# Reading a nanobody interface on an Ig-like domain

The surface this nanobody covers is made of β-strands and adjoining loops, with acidic, basic and hydrophobic side chains close together. It belongs to the target, an Ig-like domain-containing protein from Gammaproteobacteria. Every structure and binding outcome here is a computational prediction, not a measurement.

Target sequence: MNNHATRYGLWVLALSALSQPAQASTWQICRMDVRITEVVKRPYPQLQAQILKITPASATVECPEVGTTLTFTPETTDYQAPLPRRQWPGKGQSVRVDYRYLDGICKGDGNDYACRIKHYPLVDR

Starting nanobody: QVQLVESGGGLVQAGGSLRLSCAASGRSISTYSMAWFRQAPGKEREFVAAVRRSGSAYYADSVKGRFTISRDNAKNTVFLQMNSLKPEDTAVYYCAATPFGPGRTPDPGNTYWGQGTQVTVSS

A model of the two together, with the target as the first chain:
Amino acid sequence: MNNHATRYGLWVLALSALSQPAQASTWQICRMDVRITEVVKRPYPQLQAQILKITPASATVECPEVGTTLTFTPETTDYQAPLPRRQWPGKGQSVRVDYRYLDGICKGDGNDYACRIKHYPLVDR
Amino acid sequence: QVQLVESGGGLVQAGGSLRLSCAASGRSISTYSMAWFRQAPGKEREFVAAVRRSGSAYYADSVKGRFTISRDNAKNTVFLQMNSLKPEDTAVYYCAATPFGPGRTPDPGNTYWGQGTQVTVSS
């Protein structure tokens, strides 16, 4: 532990959580410049785009390749809500979207399973 | 852009084994999560197994301990080893690929599917 916490009794009392698995997920962010190519309809309206540029937030973030087609529902910058349809970028526009995701274990019907929570906020215009 | 072709299905007796292959083309699978799904007649397509680009694998509870998913990025191929087969495993098995998730839940528009291969397990 930092600062020789093992030599001072008061400092060692804070150690109990440090043995937790390194599996705790953190948000992964791929900043993507995309060009809108279409509005698709199934199963509900979404934007389709081609990825033109990808900037991982750190060297360990796994991102898709440039040239990949992305289908997504655009969100507000704080990713709290879908972007209203009247505010969607149009076909041919280039926009910046953060593909932000959190990998973890979800619980359903008494079973754990691997899952990804993901968001597609539009950022910087 | 990625195309997937499954093979290795067939008829096998209960307790037997089969190995499915999924050959990918058009793009390297190295940046994709890969998965197997299955659909029995009259049922919805259900998740079987997925393997992330890191090599981490996930399984439906009904197949844990019996099935093994693996990937060989150099051969651009994914495998499903199916052991201790049961009649309930009878289905068309589909390979799937996505660059946007772990592969367990299909993401319409971001998931690429193969044509499927029939597996029939008889008593």

Numbering is sequential along each chain, without an antibody scheme. All three of the binder's variable loops, the CDRs, take part. Arg27 in CDR1 forms a salt bridge with target Glu65, while Arg52 and Arg53 in CDR2 pair with target Asp103 and Glu62. In CDR3, Phe100 lies against target Ile51, Pro64, Thr68, Leu70 and Tyr99.

Each variant is built from the incumbent, the best design so far, and compared with it. All mutations are in the binder.

## 1. Tyr58 and Gly101

With methionine in place of Tyr58 and aspartate in place of Gly101, the binder is predicted to grip far less tightly. Originally, Tyr58 rests on target Ala114, and Gly101 grazes target Tyr99 and Arg116. The variant has no reliable bound arrangement, so its contacts cannot be read, and neither mutation can be blamed alone.

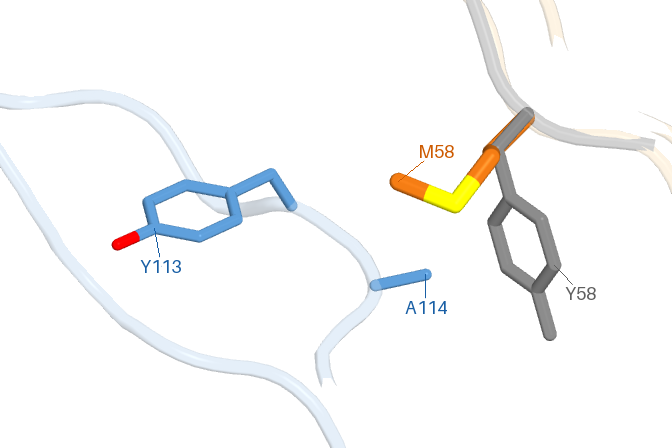
Methionine in place of Tyr58, overlaid on the earlier pose, with the old side chain gray, the new one orange, and target Tyr113 and Ala114 blue. These views use one predicted model apiece and draw its polar contacts as dashes; only those that persist from model to model count as bonds in the text.

## 2. Thr31 and Ser54

Tyrosine in place of both Thr31 and Ser54 sends predicted binding sharply downward. Thr31 sits against target Glu65, and Ser54 just reaches target Glu62. Two large rings may crowd this acidic loop, but the variant's placement is too uncertain to tell.

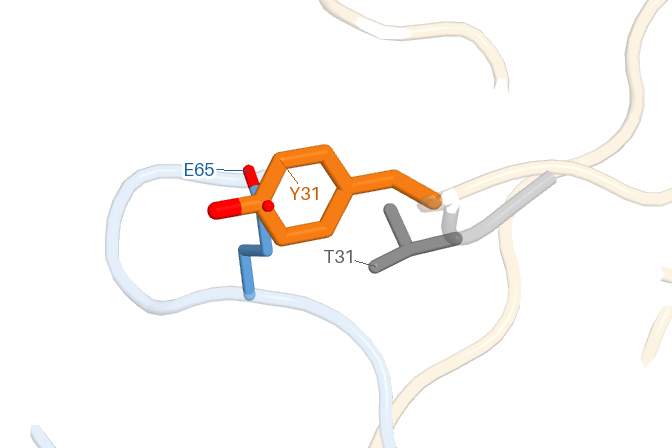
Tyrosine in place of Thr31, overlaid on the earlier pose beside target Glu65.

## 3. Pro102

Against the incumbent, leucine in place of Pro102 is predicted to be better. Proline lies against target Cys115 and Arg116, whereas leucine makes no lasting contact, so the contacts do not explain the gain. Releasing proline's backbone constraint may help CDR3 settle. Leu102 is carried forward.

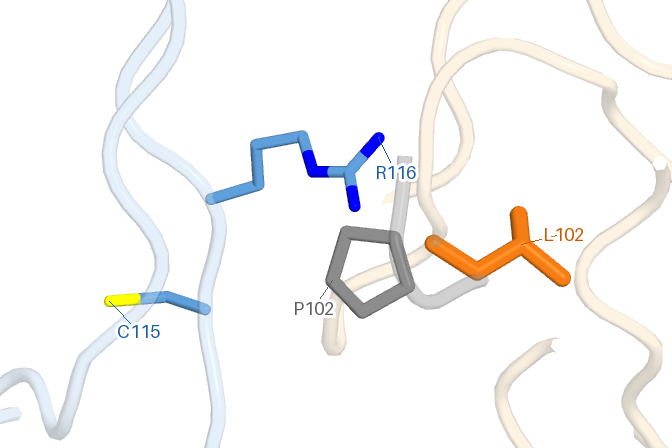
Leucine in place of Pro102, with target Cys115 and Arg116.

## 4. Arg53 and Phe100

The form with asparagine in place of Arg53 and glutamine in place of Phe100 is expected to hold far more weakly. Arg53 pairs with target Glu62 and hydrogen-bonds to the backbone of target Cys63. Phe100 nestles among target Pro64, Thr68, Leu70 and Tyr99, its backbone bonding to target Tyr99 and Lys118. No dependable pose emerges for the variant. Losing the charge, the ring or both could be responsible.

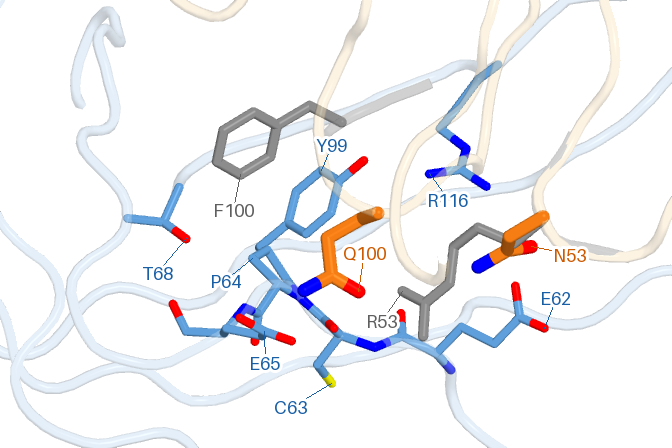
Asparagine in place of Arg53 and glutamine in place of Phe100, overlaid on the earlier pose near target Glu62, Pro64 and Tyr99.

## 5. Phe100 and Gly101

With leucine in place of Phe100 and alanine in place of Gly101, computed binding falls steeply. The incumbent's ring covers the hydrophobic patch while its glycine skims target Tyr99, Arg116 and Lys118. The variant cannot be placed with confidence. Leucine may fit poorly, or alanine may restrict the loop.

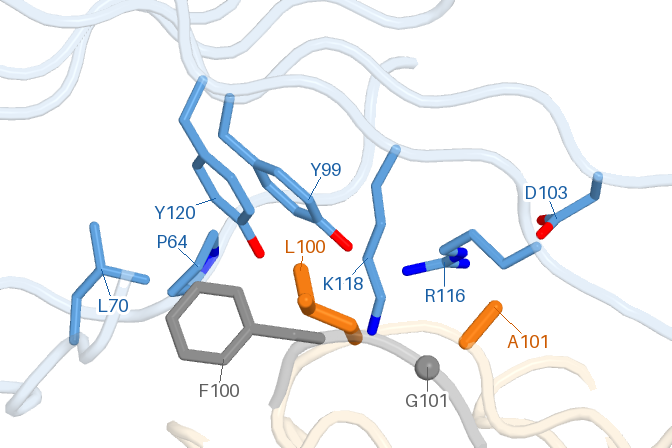
Leucine in place of Phe100 and alanine in place of Gly101, overlaid on the earlier pose near target Leu70, Tyr99 and Arg116.

## 6. Ser56 and Thr98

Arginine in place of Ser56, with serine in place of Thr98, is modelled as better than the incumbent. Neither position holds a steady contact before or after, so the cause is unclear and the credit cannot be divided. Both mutations join Leu102 in the incumbent.

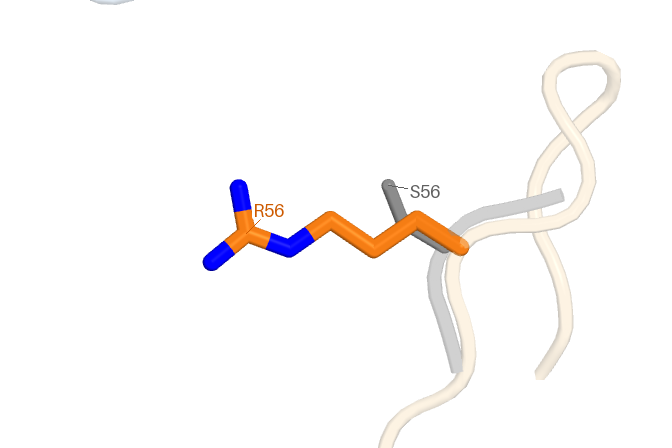
Arginine in place of Ser56, with no target residue near enough to draw.

## 7. Gly109 and Tyr112

Asparagine in place of both Gly109 and Tyr112 loosens the predicted grip. Asn109 keeps glycine's backbone hydrogen bond to target Thr71, packs against that residue, and adds bonds to target Gln46 and the backbone of target Arg42. Asn112 loses tyrosine's faint touch on target Thr69. Added hydrogen bonds need not help, since polar groups must shed water to form them.

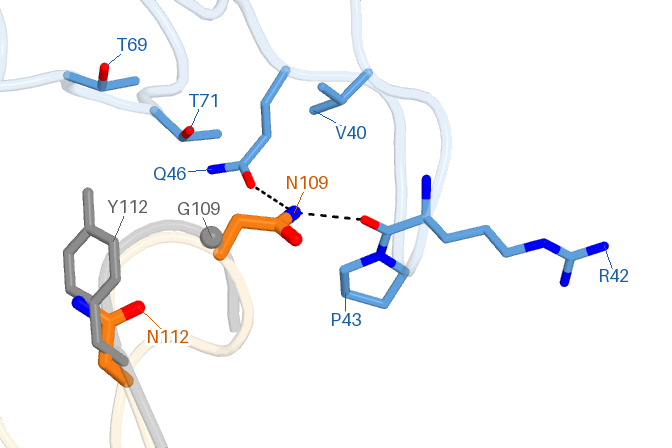
Asparagine in place of Gly109 and Tyr112, with target Arg42, Gln46, Thr69 and Thr71.

## 8. Thr105

Aspartate in place of Thr105 leaves predicted binding about level. Neither residue engages the target steadily, which may be why the charge is tolerated. The incumbent keeps threonine.

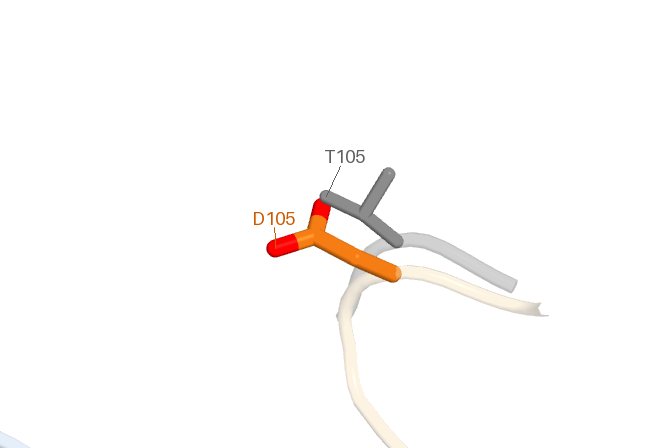
Aspartate in place of Thr105, with no target residue near enough to draw.

## 9. Gly109

Compared with the incumbent, leucine in place of Gly109 is predicted to be far worse. Leucine presses against target Gln46 and Thr71, the backbone bond to Thr71 disappears, and the binder shifts. Together with the asparagine variant, this suggests that the position suits glycine's small size or flexibility.

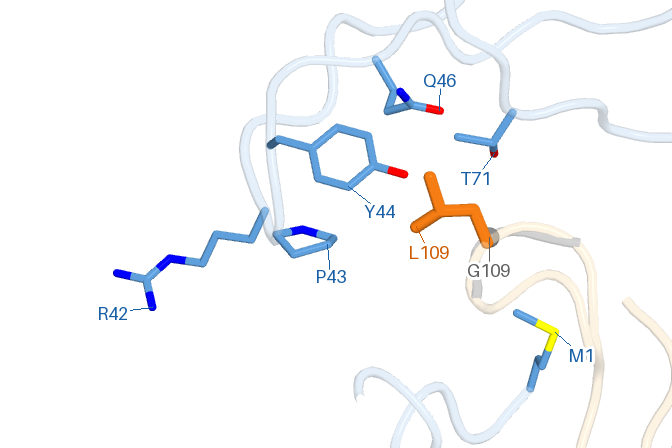
Leucine in place of Gly109 near target Gln46 and Thr71, with the old binder overlaid on the new pose.

## 10. Arg53

With tyrosine in place of Arg53, the binder is expected to hold less tightly. Both side chains lie against target Glu62, but tyrosine loses the bond to the backbone of target Cys63. New contacts, from Ser54 to target Glu62 and from Tyr58 to target Ile105, apparently do not compensate. A long, positive hydrogen-bond donor seems better suited to this acidic loop.

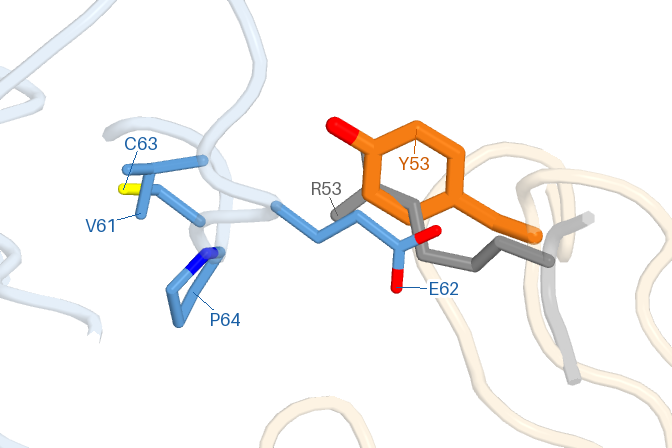
Tyrosine in place of Arg53, with target Glu62 and Cys63.

## 11. Arg104

Tryptophan in place of Arg104 moves computed binding downward. Both residues rest on target Tyr113, so the contacts leave the decline unexplained. An aromatic neighbour does not necessarily call for an aromatic partner.

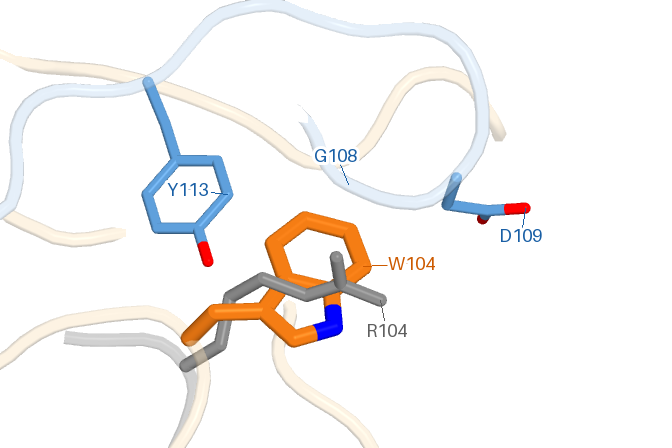
Tryptophan in place of Arg104, with target Gly108, Asp109 and Tyr113.

## 12. Tyr58 and Ser98

Histidine in place of Tyr58, with aspartate in place of Ser98, is modelled as worse than the incumbent. Histidine retains the contact with target Ala114, and position 98, previously unengaged, forms a salt bridge with target Lys118. Phe100 gains contacts with target Ile51 and Arg116, and Gly101 bonds to target Lys118. These gains do not account for the result, and either mutation could carry the cost.

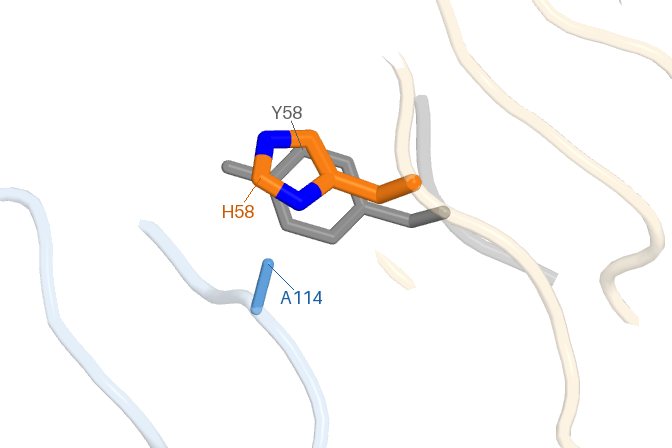
Histidine in place of Tyr58, with target Ala114.

## 13. Arg53 and Gly101

Phenylalanine in place of Arg53 and tyrosine in place of Gly101 give a weaker predicted grip. Phe53 still touches target Glu62 but loses the bond to target Cys63. Where glycine made only glancing contact, Tyr101 lies against target Cys115 and Arg116 and bonds to the backbone of target Ala114 and Cys115. Ser54 gains a bond to target Glu62.

However, Arg52 stops packing against target Asp103, and Phe100 loses its backbone bonds to target Tyr99 and Lys118. The new contacts may come at the expense of more useful ones.

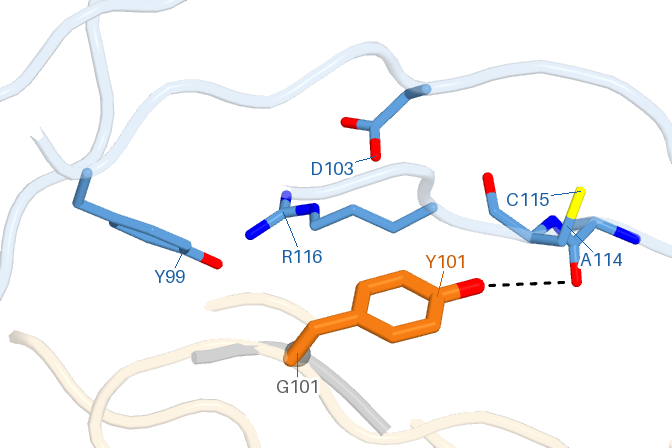
Tyrosine in place of Gly101, with target Ala114, Cys115 and Arg116.

## 14. Arg27

Glutamate in place of Arg27 lowers predicted binding. Arginine hydrogen-bonds to the backbone of target Gly67, while glutamate finds no stable partner. A carboxylate cannot donate that bond, and nearby target Glu65 may repel it.

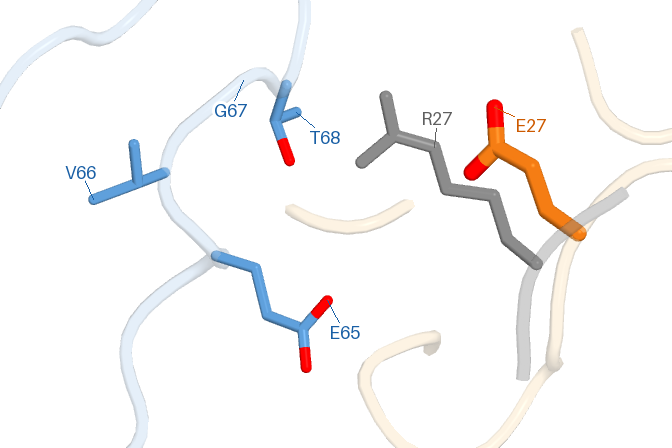
Glutamate in place of Arg27, with target Glu65 and Gly67.

## 15. Phe100

Set against the incumbent, isoleucine in place of Phe100 is predicted to be worse. It keeps target Leu70 and Tyr99 and leans on target Lys118, but gives up target Pro64 and Thr68. A backbone bond also switches from target Lys118 to Arg116. The flat ring probably spans this patch better than a branched side chain.

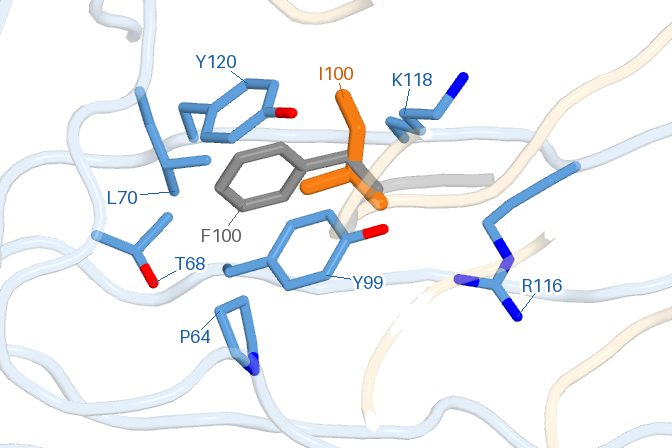
Isoleucine in place of Phe100, with target Pro64, Thr68, Leu70 and Tyr99.

## What this target wants

The best design comes from variant 6, with leucine in place of Pro102, arginine in place of Ser56 and serine in place of Thr98. It is predicted to bind far better than the start, with a confidently modelled interface.

Final sequence: QVQLVESGGGLVQAGGSLRLSCAASGRSISTYSMAWFRQAPGKEREFVAAVRRSGRAYYADSVKGRFTISRDNAKNTVFLQMNSLKPEDTAVYYCAASPFGLGRTPDPGNTYWGQGTQVTVSS

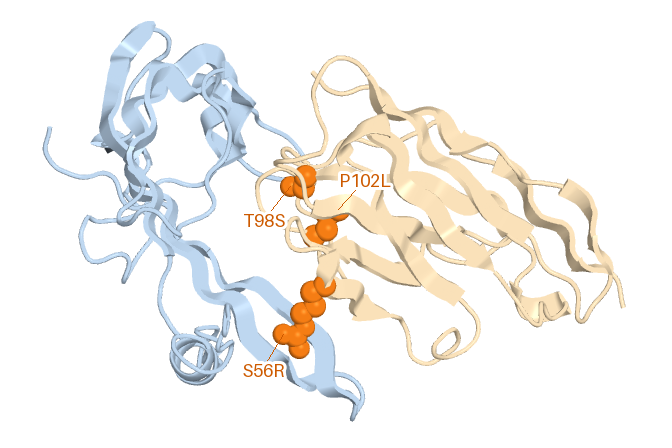
The final complex, with the target pale blue, the binder pale orange and the side chains that differ from the start as orange spheres.

The predictions favor an aromatic ring at binder position 100 over the hydrophobic patch, arginines at 27 and 53 donating hydrogen bonds around the acidic loop, arginine at 104 against target Tyr113, and glycine at 109 beside target Thr71. The modelled interface also retains Arg52 paired with target Asp103, Tyr58 on target Ala114 and Asn110 on target Thr71, though no variant isolates their contributions.

The predictions disfavor aromatic rings at binder position 53, negative charge at 27 and bulk at 109. Keeping Gly101 looks prudent, although it is only ever changed alongside another residue. Extra contacts alone are a poor guide: the predicted gains come from preserving the central contacts while changing nearby loop residues that end up with no steady hold on the target.